# Side-chain swaps in a minibinder against a DUF29 family protein

The target is a DUF29 family protein from Cytophagales.

Target sequence: MKRNWDELTATSYTDTVAELQATLEEKDYEQVAEGLQTLFSSISQELKRALRSQLSRLMMHIIKWKIQPEKRSGSWAVSILDARENIEEIMAEKPSLNQQYLAEIWEKTFAQATRKAEEETQQSSKLDRLTWQEVFDDEYSILKK

Starting minibinder: SKLKRFRNILRQMLDIAKAAIFEIKIKKMNSDDDEEKEELQELIDKLEKMVKKLEKELDSSEN

Here is the predicted structure of the unmutated complex.
Amino acid sequence: MKRNWDELTATSYTDTVAELQATLEEKDYEQVAEGLQTLFSSISQELKRALRSQLSRLMMHIIKWKIQPEKRSGSWAVSILDARENIEEIMAEKPSLNQQYLAEIWEKTFAQATRKAEEETQQSSKLDRLTWQEVFDDEYSILKK
Amino acid sequence: SKLKRFRNILRQMLDIAKAAIFEIKIKKMNSDDDEEKEELQELIDKLEKMVKKLEKELDSSEN
């Protein structure tokens, strides 16, 4: 029996695993292999999208922090901390999403974050790049000093 | 917890992949057809690549 693994994984990972088990019991090993690949790819793409989204959010708030110092807020500081924490959690869930992967998506994600920050602030960022230190190591707080 | 949910799914996928490999190896061993044996080996290789991917994600997260 040929299954629509793409449709199943879009609906429920748990249901997809149950169908994989049923497919194995039917001894349809080609469909087991196809379903496993589809499910693994679907989970991987969901985590990649989440990671890119959090990196973009993180960069966008850092850009706003730098270009609108007069509007710095606890909300922006919390957004930076939350995005950093979420990135760490995603990378722990899928360890192959590592620093090398972040480097691969860095420039495109920075460009996206810049566009979002410029749209929200209605001003040019004039930033060419963000460094690893700026994104992950620097402190962004209204409470210092 | 989302972390526990994905790991549970990955663990179940690993169990299914290993069971399939075991059953295919038995089928290959019992085959008298060289073309069938080759097709079964290609499927084993595909599933073993999946096992390596799953173990990489699961082992790293557990350590």

All structures and effects described here come from computation, and none has been measured in an experiment.

## Candidate 1: Lys46Arg

Predicted binding with Lys46Arg worsens sharply. In the binder's second helix, Lys46 rests against the target's Ala33, whereas arginine forms a salt bridge with the target's Glu30. Pairing opposite charges looks attractive, and these contacts do not explain so large a drop. The starting design remains the current lead.

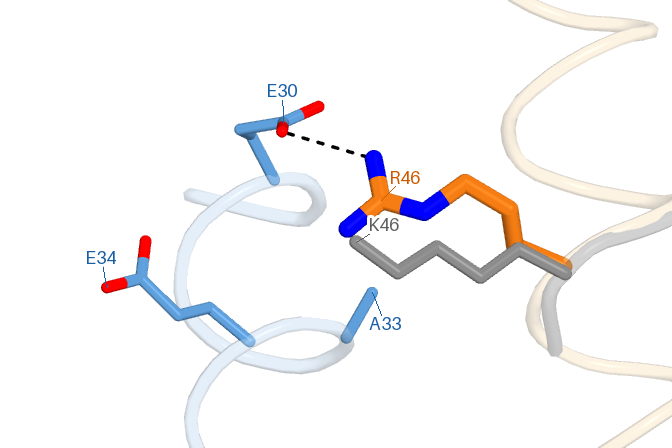
Lys46Arg, with the old side chain in gray, the new one in orange, and target residues Glu30, Ala33 and Glu34 in blue. Throughout, dashed lines are the polar contacts of just the one model drawn; the discussion ignores those that don't recur across predictions.

## Candidate 2: Phe6His

The computed outcome of Phe6His is a large loss of binding. Phe6, in the binder's first helix, lies against the target's Tyr13, Ile43 and Leu47. Histidine keeps those neighbours, but its ring is more polar and probably suits this greasy patch less well. Farther along the helix, binder Ile16 also loses touch with target Leu20. The swap is dropped.

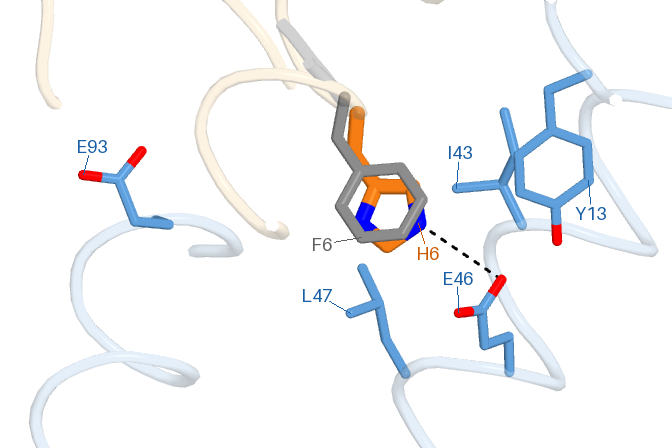
Phe6His among target residues Tyr13, Ile43 and Leu47.

## Candidate 3: Met13Trp

The Met13Trp variant's modelled affinity is far lower than the current lead's. Met13 extends from the binder's first helix to the target's Leu36, Leu39 and Phe40. Tryptophan reaches the same residues and adds a hydrogen bond to the backbone of Leu36, but binder Met50 and Glu57 both lose contact with target Phe40. The bulky ring may disturb packing that a flexible methionine allows, and Met13 stays.

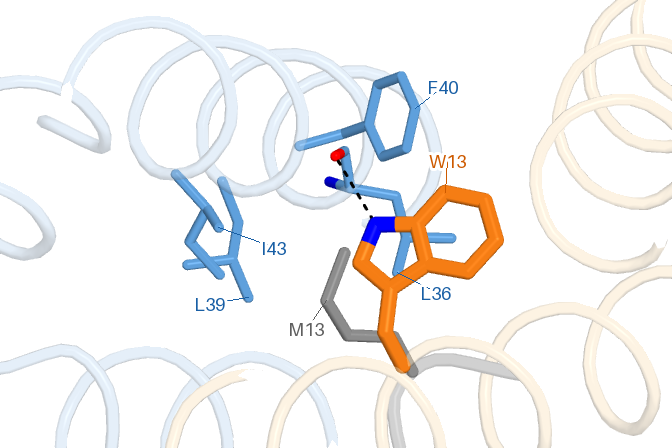
Met13Trp beside target residues Leu36, Leu39 and Phe40.

## Candidate 4: Leu43Ala and Glu57Leu

After Leu43Ala and Glu57Leu, both in the second helix, the binder is expected to roughly match the current lead in affinity. Alanine gives up Leu43's contacts with target Tyr29 and Glu30. Leu57 still lies against target Phe40 and Lys94, but cannot make glutamate's salt bridge to Lys94 or its hydrogen bond to target Ser96. Either these interactions matter little or other changes offset them. Neither swap is kept.

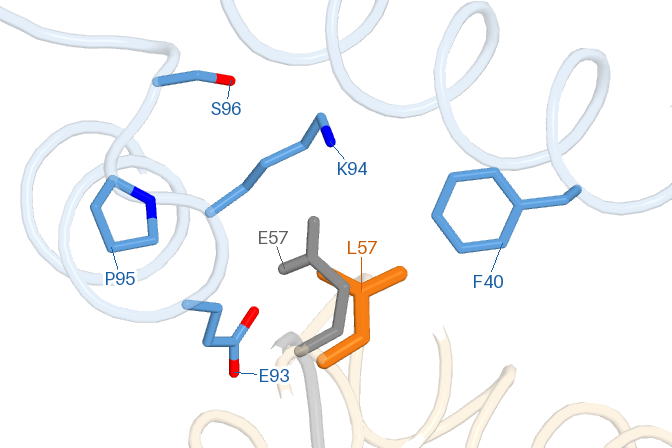
Glu57Leu with target residues Phe40, Lys94 and Ser96.

## Candidate 5: Phe6Lys

The verdict on Phe6Lys is reduced predicted binding. Lysine leaves the target's Tyr13, Ile43 and Leu47 and pairs with its Glu46 instead. The new salt bridge apparently fails to repay the lost hydrophobic packing, so the current lead keeps Phe6.

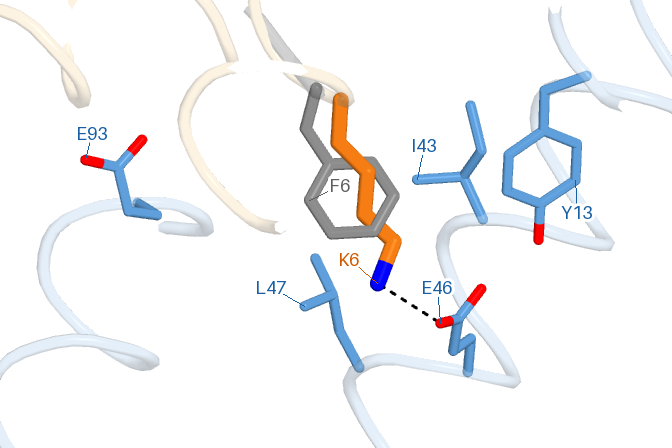
Phe6Lys near target residues Tyr13, Ile43, Glu46 and Leu47.

## Candidate 6: Ile24Phe and Ser60Ile

With Ile24Phe and Ser60Ile, computed affinity decreases steeply. Each new side chain keeps its predecessor's partner: target Tyr29 for position 24 in the first helix, and target Pro95 for position 60 in the second. Elsewhere, binder Leu43 parts from Tyr29, and binder Met50 and Glu57 part from target Phe40. Added bulk may be unseating the second helix, though neither swap can be singled out. Both are discarded.

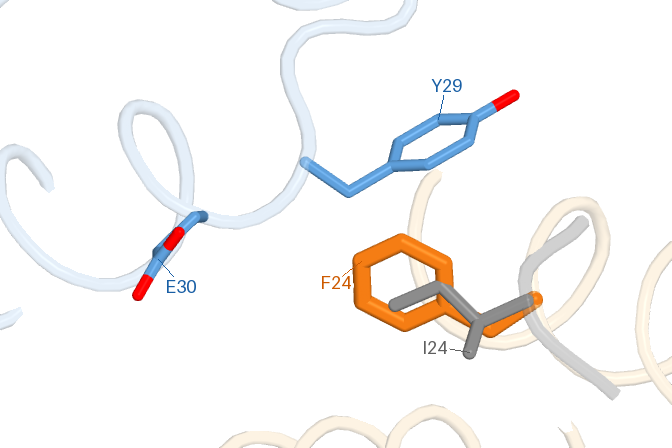
Ile24Phe next to target residues Tyr29 and Glu30.

## Candidate 7: Leu3Gln

Modelled binding with Leu3Gln worsens greatly. Near the start of the binder's first helix, Leu3 leans on the target's Glu93. Glutamine finds no lasting partner, and the binder shifts, separating its Ile9 from target Tyr13 and its Ile16 from target Leu20. Even a glutamate has a nonpolar stretch to pack against, and leucine may use it to hold the helix in position. Leu3 stays.

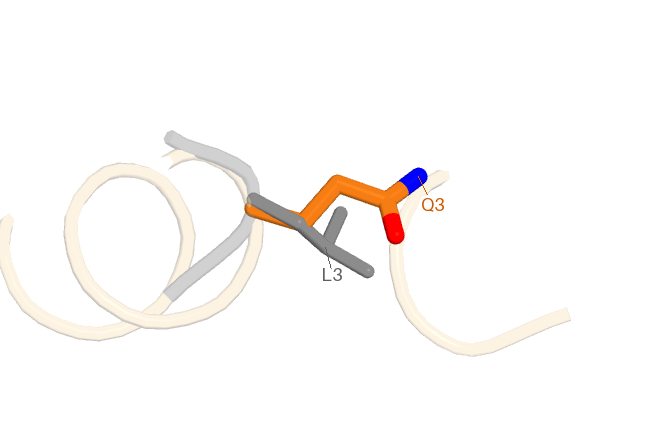
Leu3Gln, with the old binder superimposed on the new pose and no target residue near enough to draw.

## Candidate 8: Ala20Tyr and Glu57Trp

The predicted outcome of Ala20Tyr with Glu57Trp is a large loss of binding. In the current lead, Ala20 of the first helix only grazes target Leu24, Tyr29 and Val32, while Glu57 engages target Phe40, Lys94 and Ser96. The variant cannot be placed reliably on the target, so its contacts are unknown. One or both rings may be too big, but that is a guess. The pair is rejected.

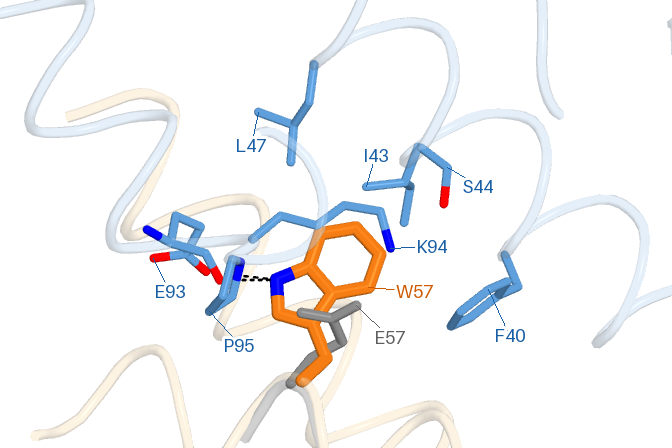
Glu57Trp in an uncertain placement, with target residues including Phe40, Glu93 and Lys94.

## Candidate 9: Ala20Met and Glu57Ala

The variant carrying Ala20Met and Glu57Ala has about the same computed affinity as the current lead. Methionine settles against target Leu24, Tyr29 and Val32, which alanine hardly reaches. Ala57, meanwhile, gives up target Phe40, Lys94 and Ser96 and only brushes Glu93. A gain at one site could be cancelling a loss at the other, or both could be minor. Neither swap carries forward.

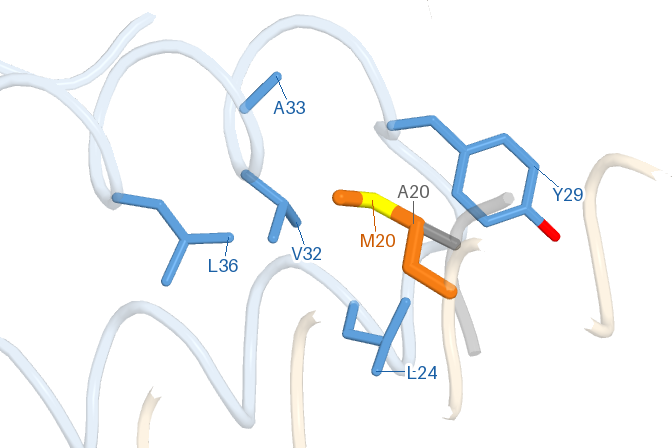
Ala20Met facing target residues Leu24, Tyr29 and Val32.

## Candidate 10: Arg5Phe and Ala20Val

After Arg5Phe and Ala20Val, predicted affinity is about level with the current lead's. Both first-helix swaps firm up faint contacts, Phe5 with target Tyr13 and Val20 with target Leu24, Tyr29 and Val32. Binder Lys2 also picks up a salt bridge to target Glu46. Extra contacts do not automatically make a better design, and the current lead stands.

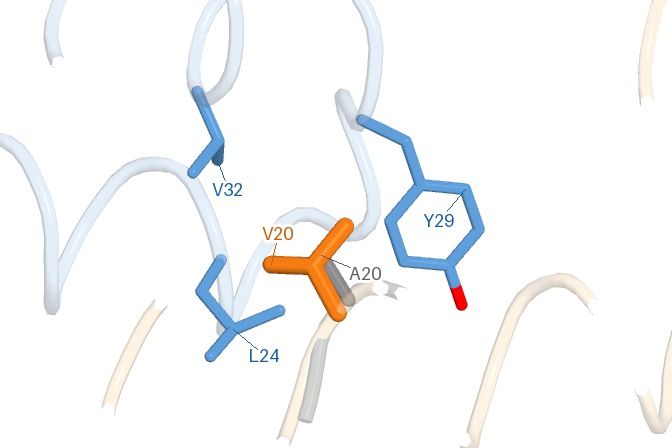
Ala20Val with target residues Leu24, Tyr29 and Val32.

## Candidate 11: Glu23Tyr

The computed verdict on Glu23Tyr is reduced binding. Glu23, in the binder's first helix, forms a salt bridge with target Lys27 and both touches and hydrogen-bonds to target Tyr29. Tyrosine lies against the target's Leu24 and Tyr29 but makes neither polar interaction. This suggests that a carboxylate is worth more here than added packing, and Glu23 is retained.

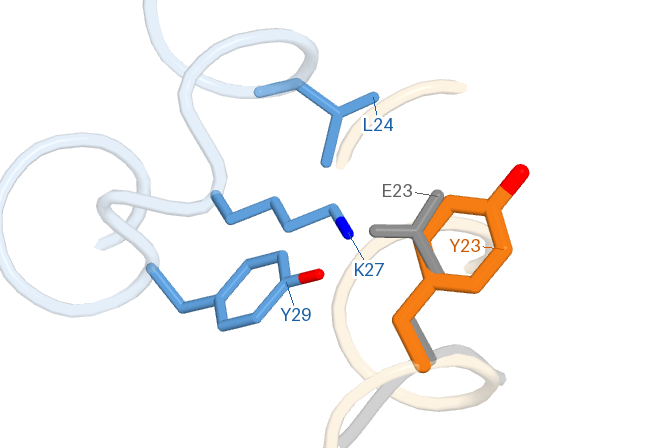
Glu23Tyr beside target residues Leu24, Lys27 and Tyr29.

## Candidate 12: Lys2Met

The Lys2Met variant's predicted affinity increases. At the tip of the first helix, lysine only skims target Glu93, and methionine only skims target Glu46. The clearer changes are nearby: binder Leu3 gains target Glu89 and Ile90, and binder Phe6 gains Glu46. The benefit may therefore be indirect, with this end of the helix seating more closely. This candidate becomes the current lead.

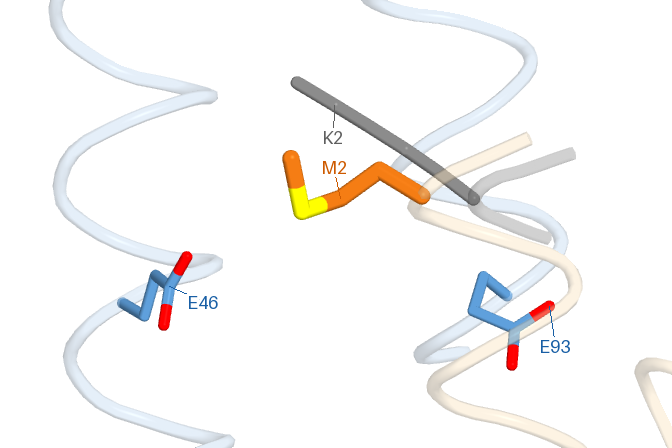
Lys2Met with target residues Glu46 and Glu93.

## Candidate 13: Phe6Ile and Ser60Ala

Modelled binding with Phe6Ile and Ser60Ala improves. Isoleucine keeps the target's Ile43 and Leu47 while letting go of its Tyr13 and Glu46. Unlike the histidine and lysine tried here, it is wholly nonpolar, which plausibly suits those aliphatic partners. Ala60 sits against target Pro95 as serine does, and alanine generally favors a helix more. The credit cannot be divided between the swaps, and both join Lys2Met in the current lead.

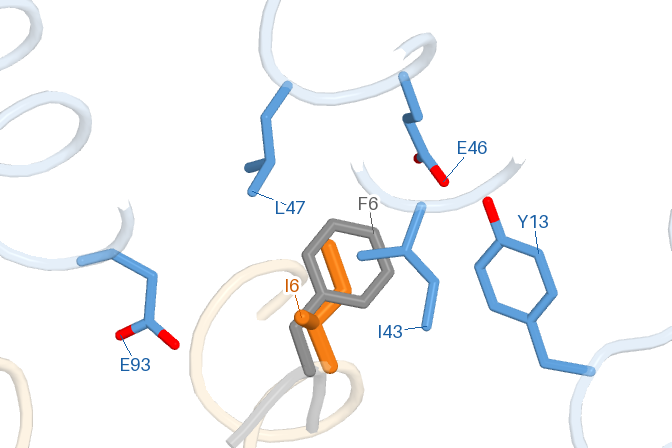
Phe6Ile among target residues Tyr13, Ile43, Glu46 and Leu47.

## Candidate 14: Ile24Leu

The expected outcome of Ile24Leu is no real change in binding. Leucine meets target Tyr29 as isoleucine does, although binder Met2 loses a contact with target Glu46. The two side chains share their size and hydrophobic character, so the site seems indifferent to where they branch. The current lead keeps Ile24.

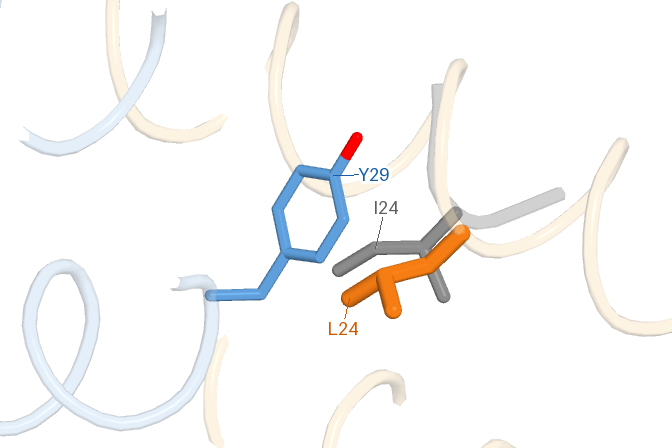
Ile24Leu against target residue Tyr29.

## Candidate 15: Lys56Glu

The Lys56Glu variant's computed affinity is about the same as the current lead's. Lys56, in the binder's second helix, scarcely reaches target Pro95, and glutamate makes no consistent contact. The position is probably too peripheral for a charge reversal to matter. The swap is set aside.

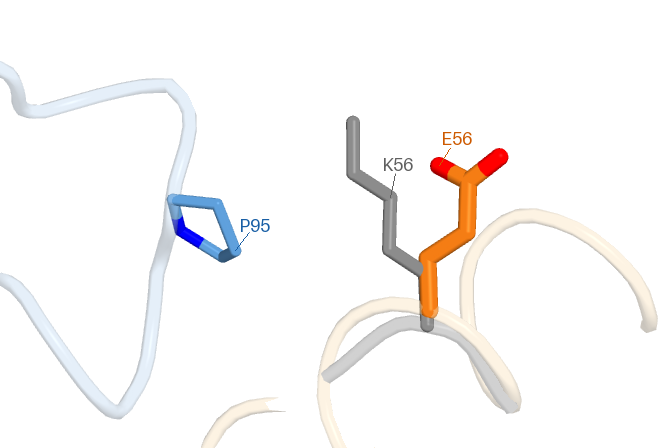
Lys56Glu near target residue Pro95.

## Candidate 16: Lys46Arg

After Lys46Arg, now made on the updated lead, the binder is predicted to show roughly equal affinity. Lysine here only grazes target Ala33, and arginine again forms a salt bridge with target Glu30. The same swap is very costly in the starting design, so its effect appears to depend on the rest of the binder. In neither setting does the bridge bring a gain, and Lys46 stays.

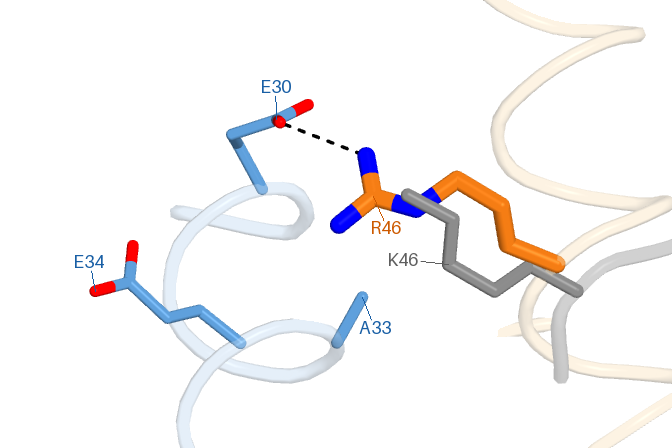
Lys46Arg with target residues Glu30, Ala33 and Glu34.

## Candidate 17: Leu10Lys

The verdict on Leu10Lys is improved predicted binding. In the current lead, Leu10 of the first helix makes only glancing contact with target Phe40, Ile43 and Glu93. Lysine forms a salt bridge with Glu93 and a hydrogen bond to its backbone. A long, positively charged side chain can engage both the acid and the backbone carbonyl, which likely outweighs a loosely fitting leucine. Leu10Lys is added to the current lead.

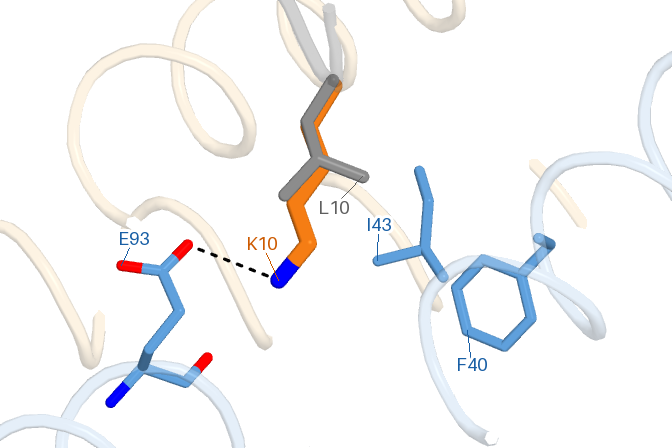
Leu10Lys with target residues Phe40, Ile43 and Glu93.

## Candidate 18: Gln12Leu and Ser61Asp

With Gln12Leu and Ser61Asp, modelled affinity is essentially maintained. In the first helix, leucine takes over glutamine's contact with target Val17. At the end of the second, aspartate keeps serine's contact with target Glu93 but brings two negative charges close together. Any repulsion may be small or offset by the leucine. Neither swap is adopted.

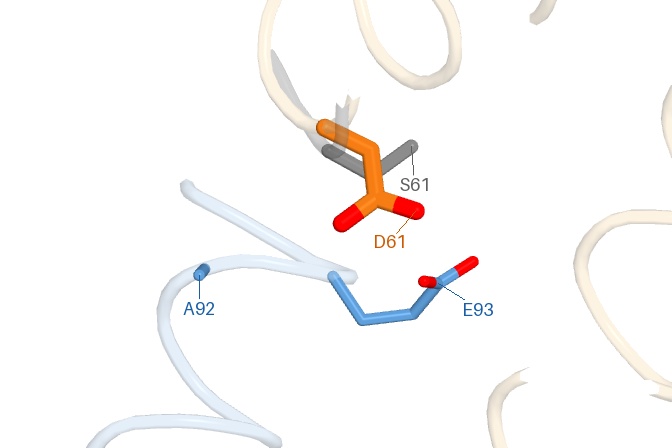
Ser61Asp beside target residues Ala92 and Glu93.

## Candidate 19: Met50Gln

Predicted binding with Met50Gln holds. Met50, in the binder's second helix, lies across target Leu36, Gln37 and Phe40. Glutamine trades that packing for a hydrogen bond to the backbone of target Ala33, seemingly an even exchange. The current lead keeps Met50.

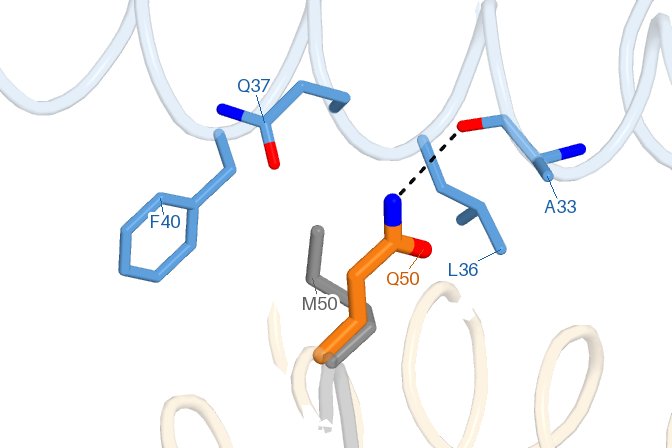
Met50Gln with target residues Ala33, Leu36, Gln37 and Phe40.

## The resulting design

The best design is candidate 17, which carries Lys2Met, Phe6Ile, Leu10Lys and Ser60Ala. It is predicted to bind far better than the starting design, and its interface is modelled with confidence.

Final sequence: SMLKRIRNIKRQMLDIAKAAIFEIKIKKMNSDDDEEKEELQELIDKLEKMVKKLEKELDASEN

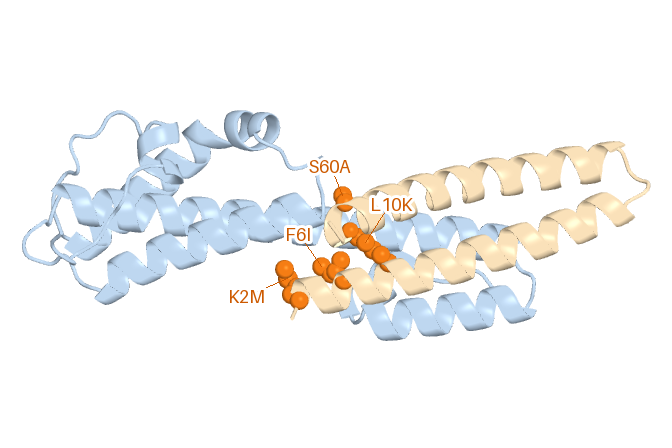
The final complex, with the target in pale blue, the binder in pale orange, and the side chains that differ from the start as orange spheres.

## What this target wants from a binder

The predictions favor a hydrophobic face built from medium-sized side chains. On the binder's first helix, Ile6 meets target Ile43 and Leu47, Ile9 meets target Tyr13 and Val17, Met13 meets target Leu36, Leu39 and Phe40, and Ile16 meets target Leu20. Leu3 appears to anchor the start of that helix against target Glu89 and Glu93, and methionine is preferred to lysine beside it at position 2. From the second helix, Met50, Lys53, Leu54 and Glu57 gather around target Phe40, while a small Ala60 rests on target Pro95.

Charge is favored at particular sites: an acid at binder position 23 for target Lys27 and Tyr29, and a lysine at position 10 for target Glu93, which also pairs with binder Arg7. New salt bridges from binder positions 6 and 46 bring no predicted benefit. There is some latitude elsewhere, since leucine at 24, glutamine at 50 and glutamate at 56 are each tolerated.

The predictions argue against glutamine at binder position 3, histidine or lysine at 6, tryptophan at 13 and tyrosine at 23. They also disfavor the bulky pairs Ile24Phe with Ser60Ile and Ala20Tyr with Glu57Trp, without showing which member is responsible. Overall, they favor moderate nonpolar side chains across the hydrophobic surface, with well-placed complementary charges alongside.